Tuning a minibinder against a bacterial thioesterase

The target is a bacterial thioesterase: MSAGGTRPARPFQQRRTATAADIDELGHVNNAVYVRWIQDIATAHWRAVAPASAQENHIWVVVRHEIDYRKPTLPGEEVILSTWVGSPQGARFDRFVEITGPDGDVRVAARTWWALLDRQTMRPLRVRGDLVAPFRS

The starting minibinder is: MSPDAKFMVEVFLKVYGDMSPKEFKELLKEMIADYKAAGDYTPDDKEIFAEVAELFNIYIKEAEQ

All structures and effects on binding described here are computed estimates, and none has been tested experimentally.

What does D45E do in the binder's third helix? The candidate ranks about the same, so the working design stays put. D45 forms a salt bridge with target R126, whereas the longer glutamate only grazes R126 and G90. Binder D40 loses its backbone hydrogen bond to R126, but binder Y35 gains one to that residue's backbone and M31 picks up target R123, so the changes may cancel.

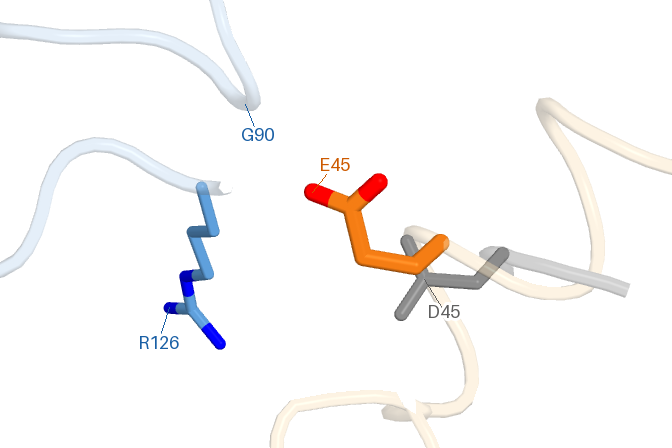
D45E beside target G90 and R126, with the old side chain in gray, the new one in orange and target residues in blue. Here and below, any dashes link polar atoms that lie close in one sampled model; the text counts only contacts that most of the models share.

How does V15F fare in the first helix? It ranks far lower. Valine rests against L117 on a target strand, and with phenylalanine there the binder has no reliable modeled placement. The ring is probably too bulky for this spot.

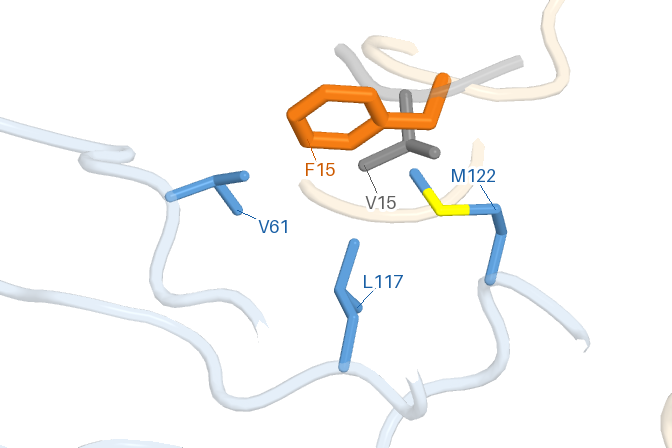
V15F with target V61, L117 and M122.

What about F7W, earlier in the same helix? This swap is expected to reduce affinity. F7 nestles among target V63, R92, W113 and A115, while the tryptophan version yields an uncertain complex. A site enclosed by that many neighbors may lack room for a second ring.

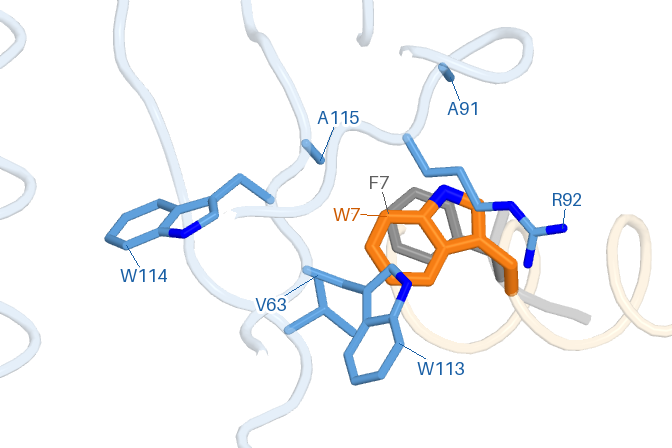
F7W among target V63, A91, R92, W113, W114 and A115.

And F7I at the same position? The candidate falls far down the ranking, again without a dependable binding arrangement. Isoleucine is hydrophobic too, but it is shorter and branched. With both a larger and a smaller residue losing ground, the site seems to suit the size and flat shape of phenylalanine.

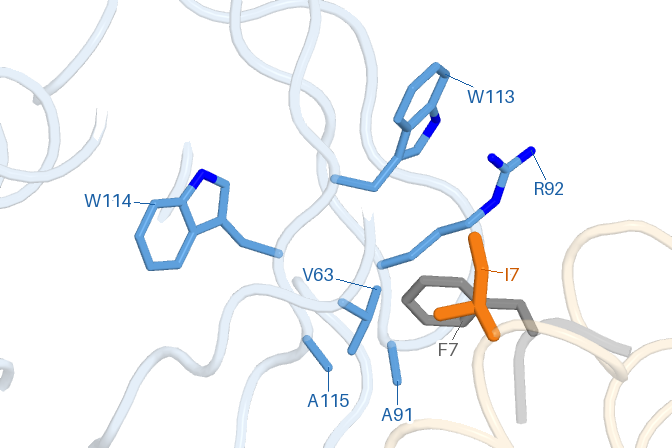
F7I among target V63, A91, R92, W113, W114 and A115.

What happens with Y16F? It ranks lower. Binder Y16 lies against target M122 and hydrogen bonds to its backbone. Phenylalanine keeps the ring but drops the hydroxyl, and the docking becomes uncertain, which suggests that the polar tip helps register the binder on this target loop.

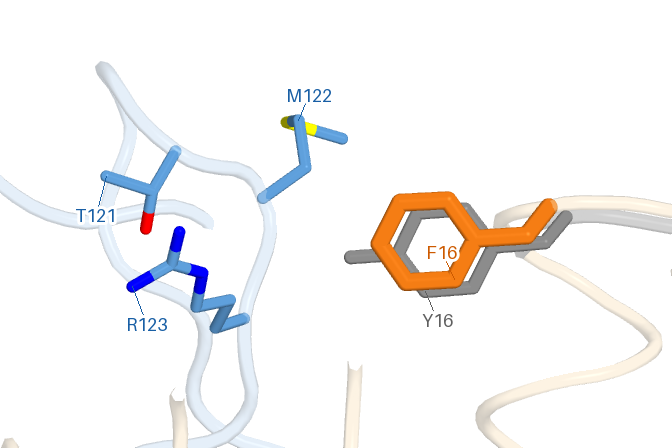
Y16F near target T121, M122 and R123.

How does the first helix take F12H? Predicted affinity goes down. F12 touches target P124, a natural pairing because proline stacks well with aromatic rings. Histidine is smaller and more polar, and may serve less well there or within the binder's own fold, though the model is too unsure of the complex to show which.

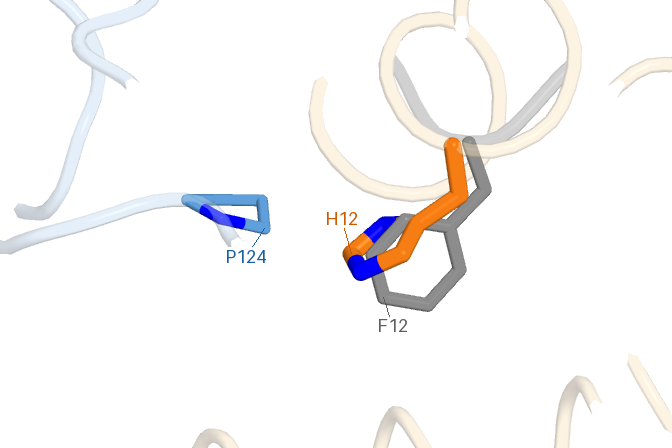
F12H next to target P124.

Does V11I, one added methyl group, make a difference? It does, and the candidate ranks lower. Both side chains meet target A115. Elsewhere, binder M8 loses target P124, while D4 gains a salt bridge to target R92 and Y16 a hydrogen bond to the backbone of target R123. The extra bulk may nudge the helix, but these mixed changes do not clearly explain the drop.

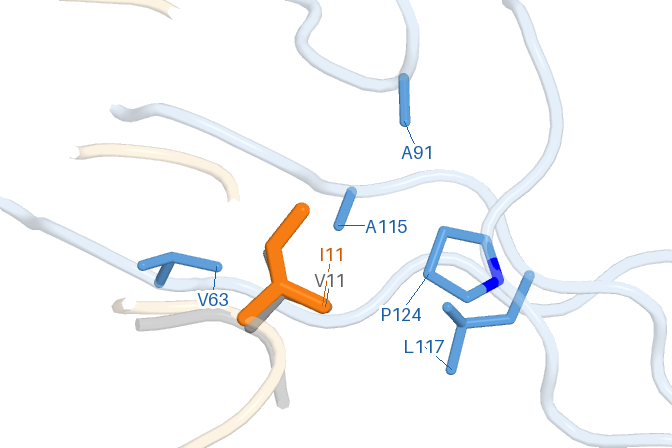
V11I with target V63, A91, A115, L117 and P124.

What comes of V15P? A large loss of affinity is expected. The valine that met target L117 is gone, and no trustworthy complex emerges. Proline lacks the backbone NH needed for helical hydrogen bonding, so it probably distorts the first helix. Together with V15F, this points to a compact, nonpolar residue that preserves the helix.

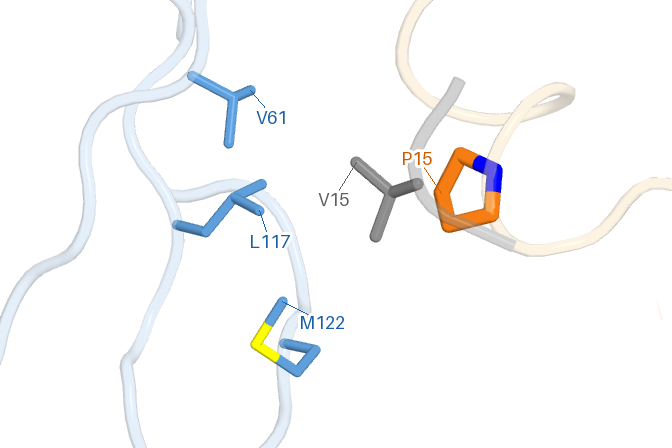
V15P with target V61, L117 and M122.

Where does A38W, in the second helix, leave the design? Its rank is essentially unchanged, and the swap is not kept. Alanine and tryptophan both just brush target R128, so the big ring finds little to bury itself against. Binder D4 gains a salt bridge to target R92 and K14 a hydrogen bond to the backbone of target V62, with no evident payoff.

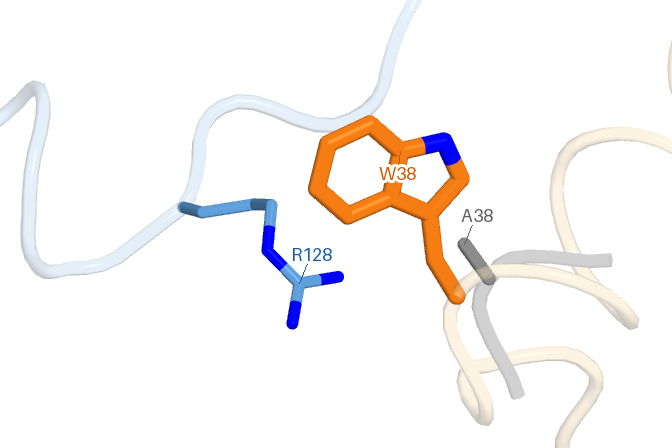
A38W near target R128.

What does D40W do in the loop that follows? It ranks lower. Binder D40 leans on target R126, hydrogen bonds to it through its own backbone and forms a salt bridge with target R128. The tryptophan version cannot be placed with confidence. A small acid plausibly suits this arginine-rich stretch better than a large, neutral ring.

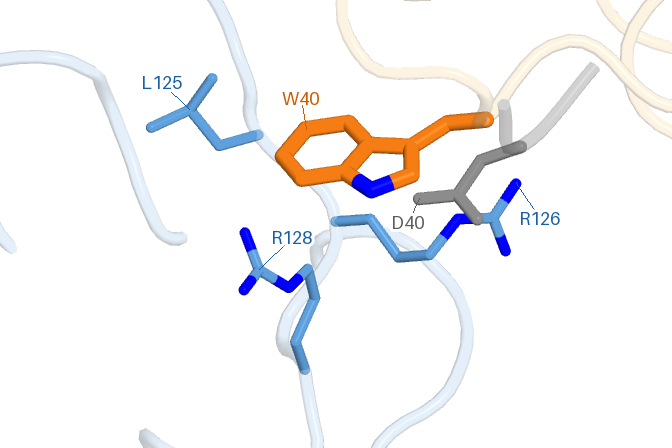
D40W with target L125, R126 and R128.

How about D4F, near the binder's N-terminus? The swap is expected to reduce affinity. D4 touches and hydrogen bonds to target Q89, whereas the phenylalanine candidate leaves the binding mode unresolved. The ring cannot replace that hydrogen bond, so this edge of the site probably prefers a polar partner.

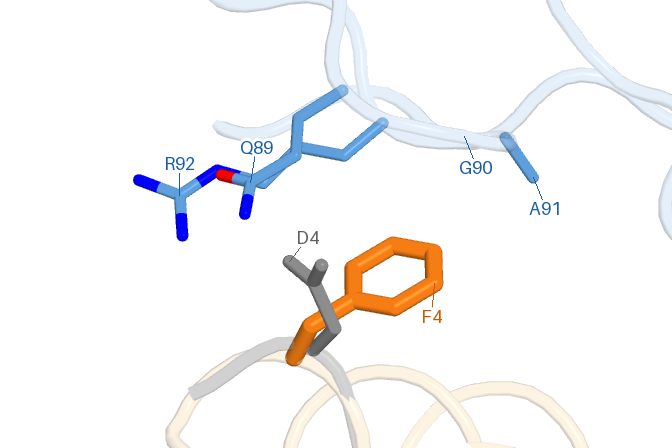
D4F with target Q89, G90, A91 and R92.

What is the effect of Y35W in the second helix? The candidate ranks far higher and becomes the working design. Tyrosine lies only against target R126. Tryptophan keeps that contact, spreads across target G90, A91, P124 and L125, and hydrogen bonds to the backbone of P124. The indole appears to fill the space between two target loops, offering both a broad face and an NH donor. Binder D4 also gains a salt bridge to target R92, and E10 reaches target V63.

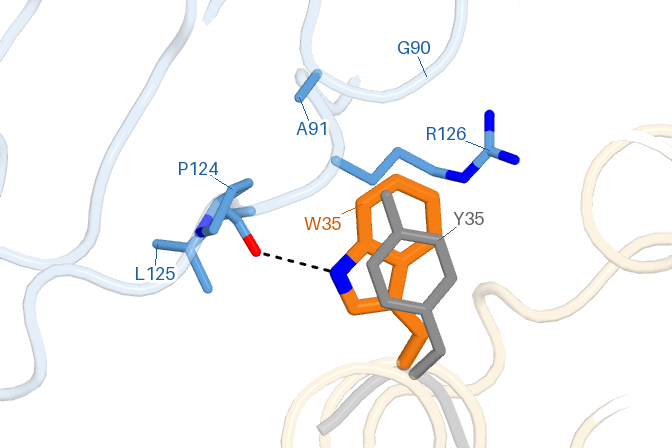
Y35W among target G90, A91, P124, L125 and R126.

With W35 in place, what does N57D do in the third helix? It is expected to enhance affinity, and it joins the working design. Neither residue makes lasting contact with the target, and binder F12 and L27 actually loosen from target P124 and R123. The contacts do not explain the gain, although added negative charge might help at a distance against such a basic site.

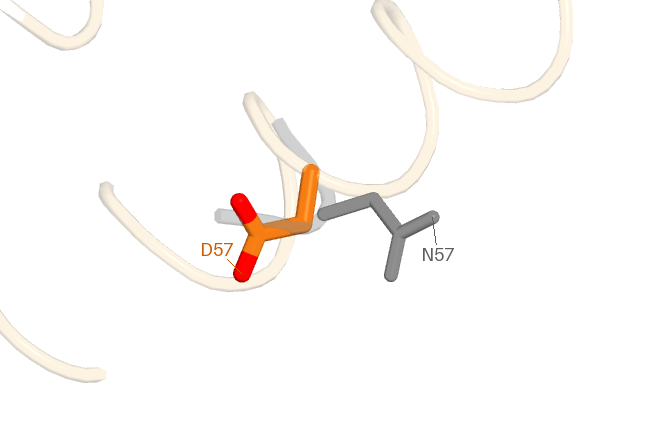
N57D, with no target residue close enough to be drawn.

How does E30Q compare, back in the second helix? It ranks lower. In the working design, E30 both lies along target R123 and forms a salt bridge with it. Glutamine has nearly the same shape and keeps the touch, but lacks the charge. Binder F12 and L27 regain their target contacts, which apparently does not make up for the missing ion pair.

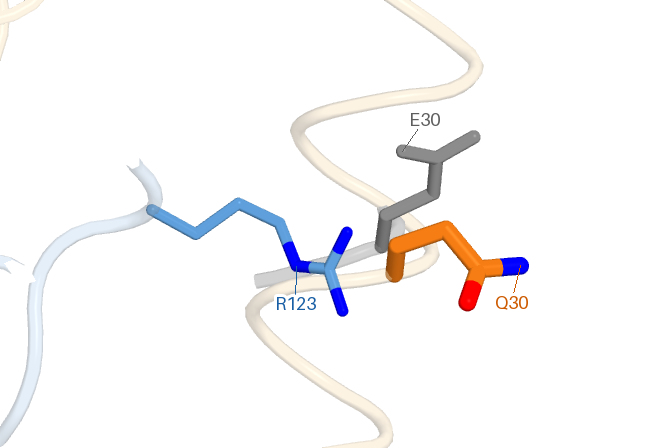
E30Q beside target R123.

What follows from I48R in the third helix? Predicted affinity drops sharply. Isoleucine only skims target Q89, while arginine brings a positive charge close to target R126, and binder W35 loses target A91. Repulsion and a disturbed tryptophan seat are likely reasons, outweighing the contacts that binder D4, F12 and V15 gain with target Q89, P124 and M122, respectively.

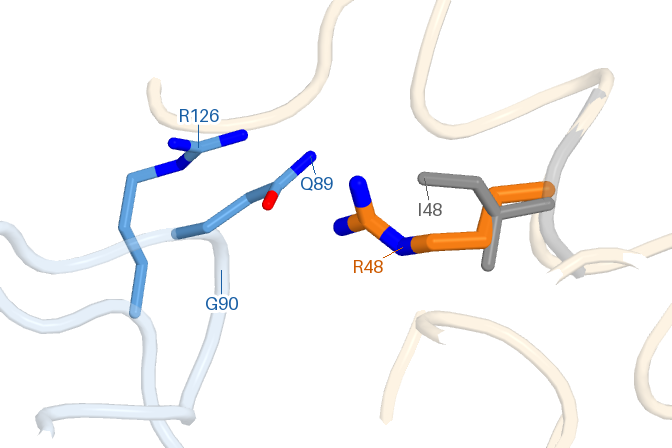
I48R with target Q89, G90 and R126.

Does L27I, an exchange of isomers in the second helix, matter? Yes, the candidate ranks higher and takes over as the working design. Leucine hardly reaches target R123 at this stage, whereas isoleucine settles against it. Arginine has a nonpolar stem beneath its charged tip, and the different branching may fit that stem better.

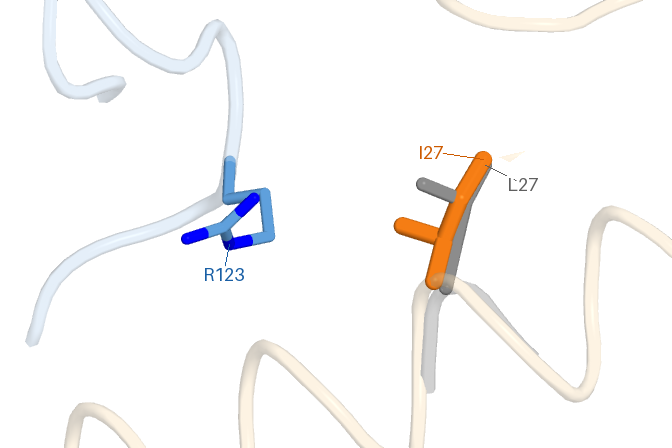
L27I next to target R123.

What does D45G do to the third helix? This candidate ranks lower and is set aside. The salt bridge from D45 to target R126 disappears, and glycine makes no consistent target contact. Since D45E gave up that bridge without penalty in the starting design, the bridge alone may not be the reason. Glycine also removes the negative charge altogether and tends to destabilize helices.

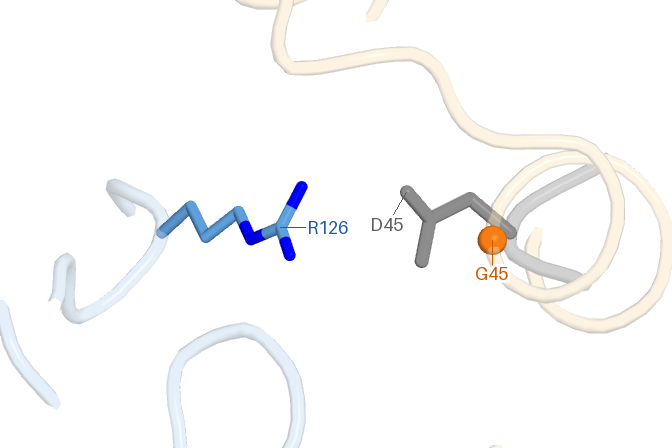
D45G near target R126.

The best design overall carries L27I/Y35W/N57D, ranks far higher than the start and has a confidently modeled interface.

Its sequence is: MSPDAKFMVEVFLKVYGDMSPKEFKEILKEMIADWKAAGDYTPDDKEIFAEVAELFDIYIKEAEQ

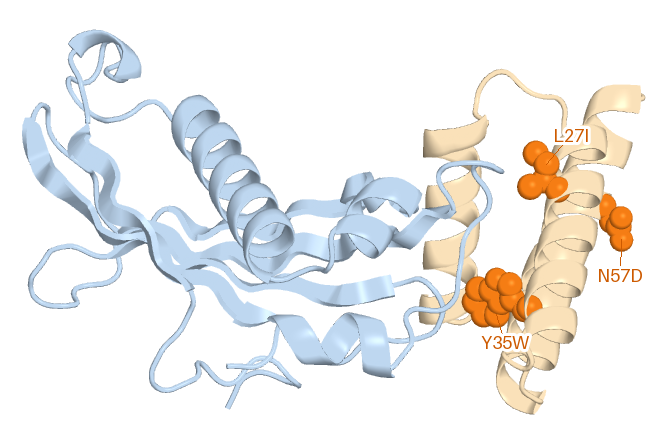
The final complex, with the target in pale blue, the binder in pale orange and the side chains that differ from the start as orange spheres.

For this thioesterase, the predictions favor a binder with two aromatic anchors. F7 sits among target V63, R92, W113 and A115, and W35 spans the target's G90–A91 and P124–R126 loop segments while hydrogen bonding to the backbone. Around them, compact valines at binder positions 11 and 15 suit target A115 and L117, M8 and M31 cover target P124, and I27 suits target R123. Tyrosine is preferred at 16, where it bonds to the backbone of target M122, and phenylalanine is preferred over histidine at 12.

The predictions also favor acids facing the target's arginines: binder D4 with R92, E10 with R64, E30 and D34 with R123, D40 with R128, and an acid at 45 near R126. Aspartate at 57 is favored too, without a direct contact to explain it. The things to avoid are extra bulk at binder positions 7, 11 and 15, a smaller branched residue at 7, proline or glycine at the helical positions tried, the loss of acids at the interface, and a positive charge close to target R126.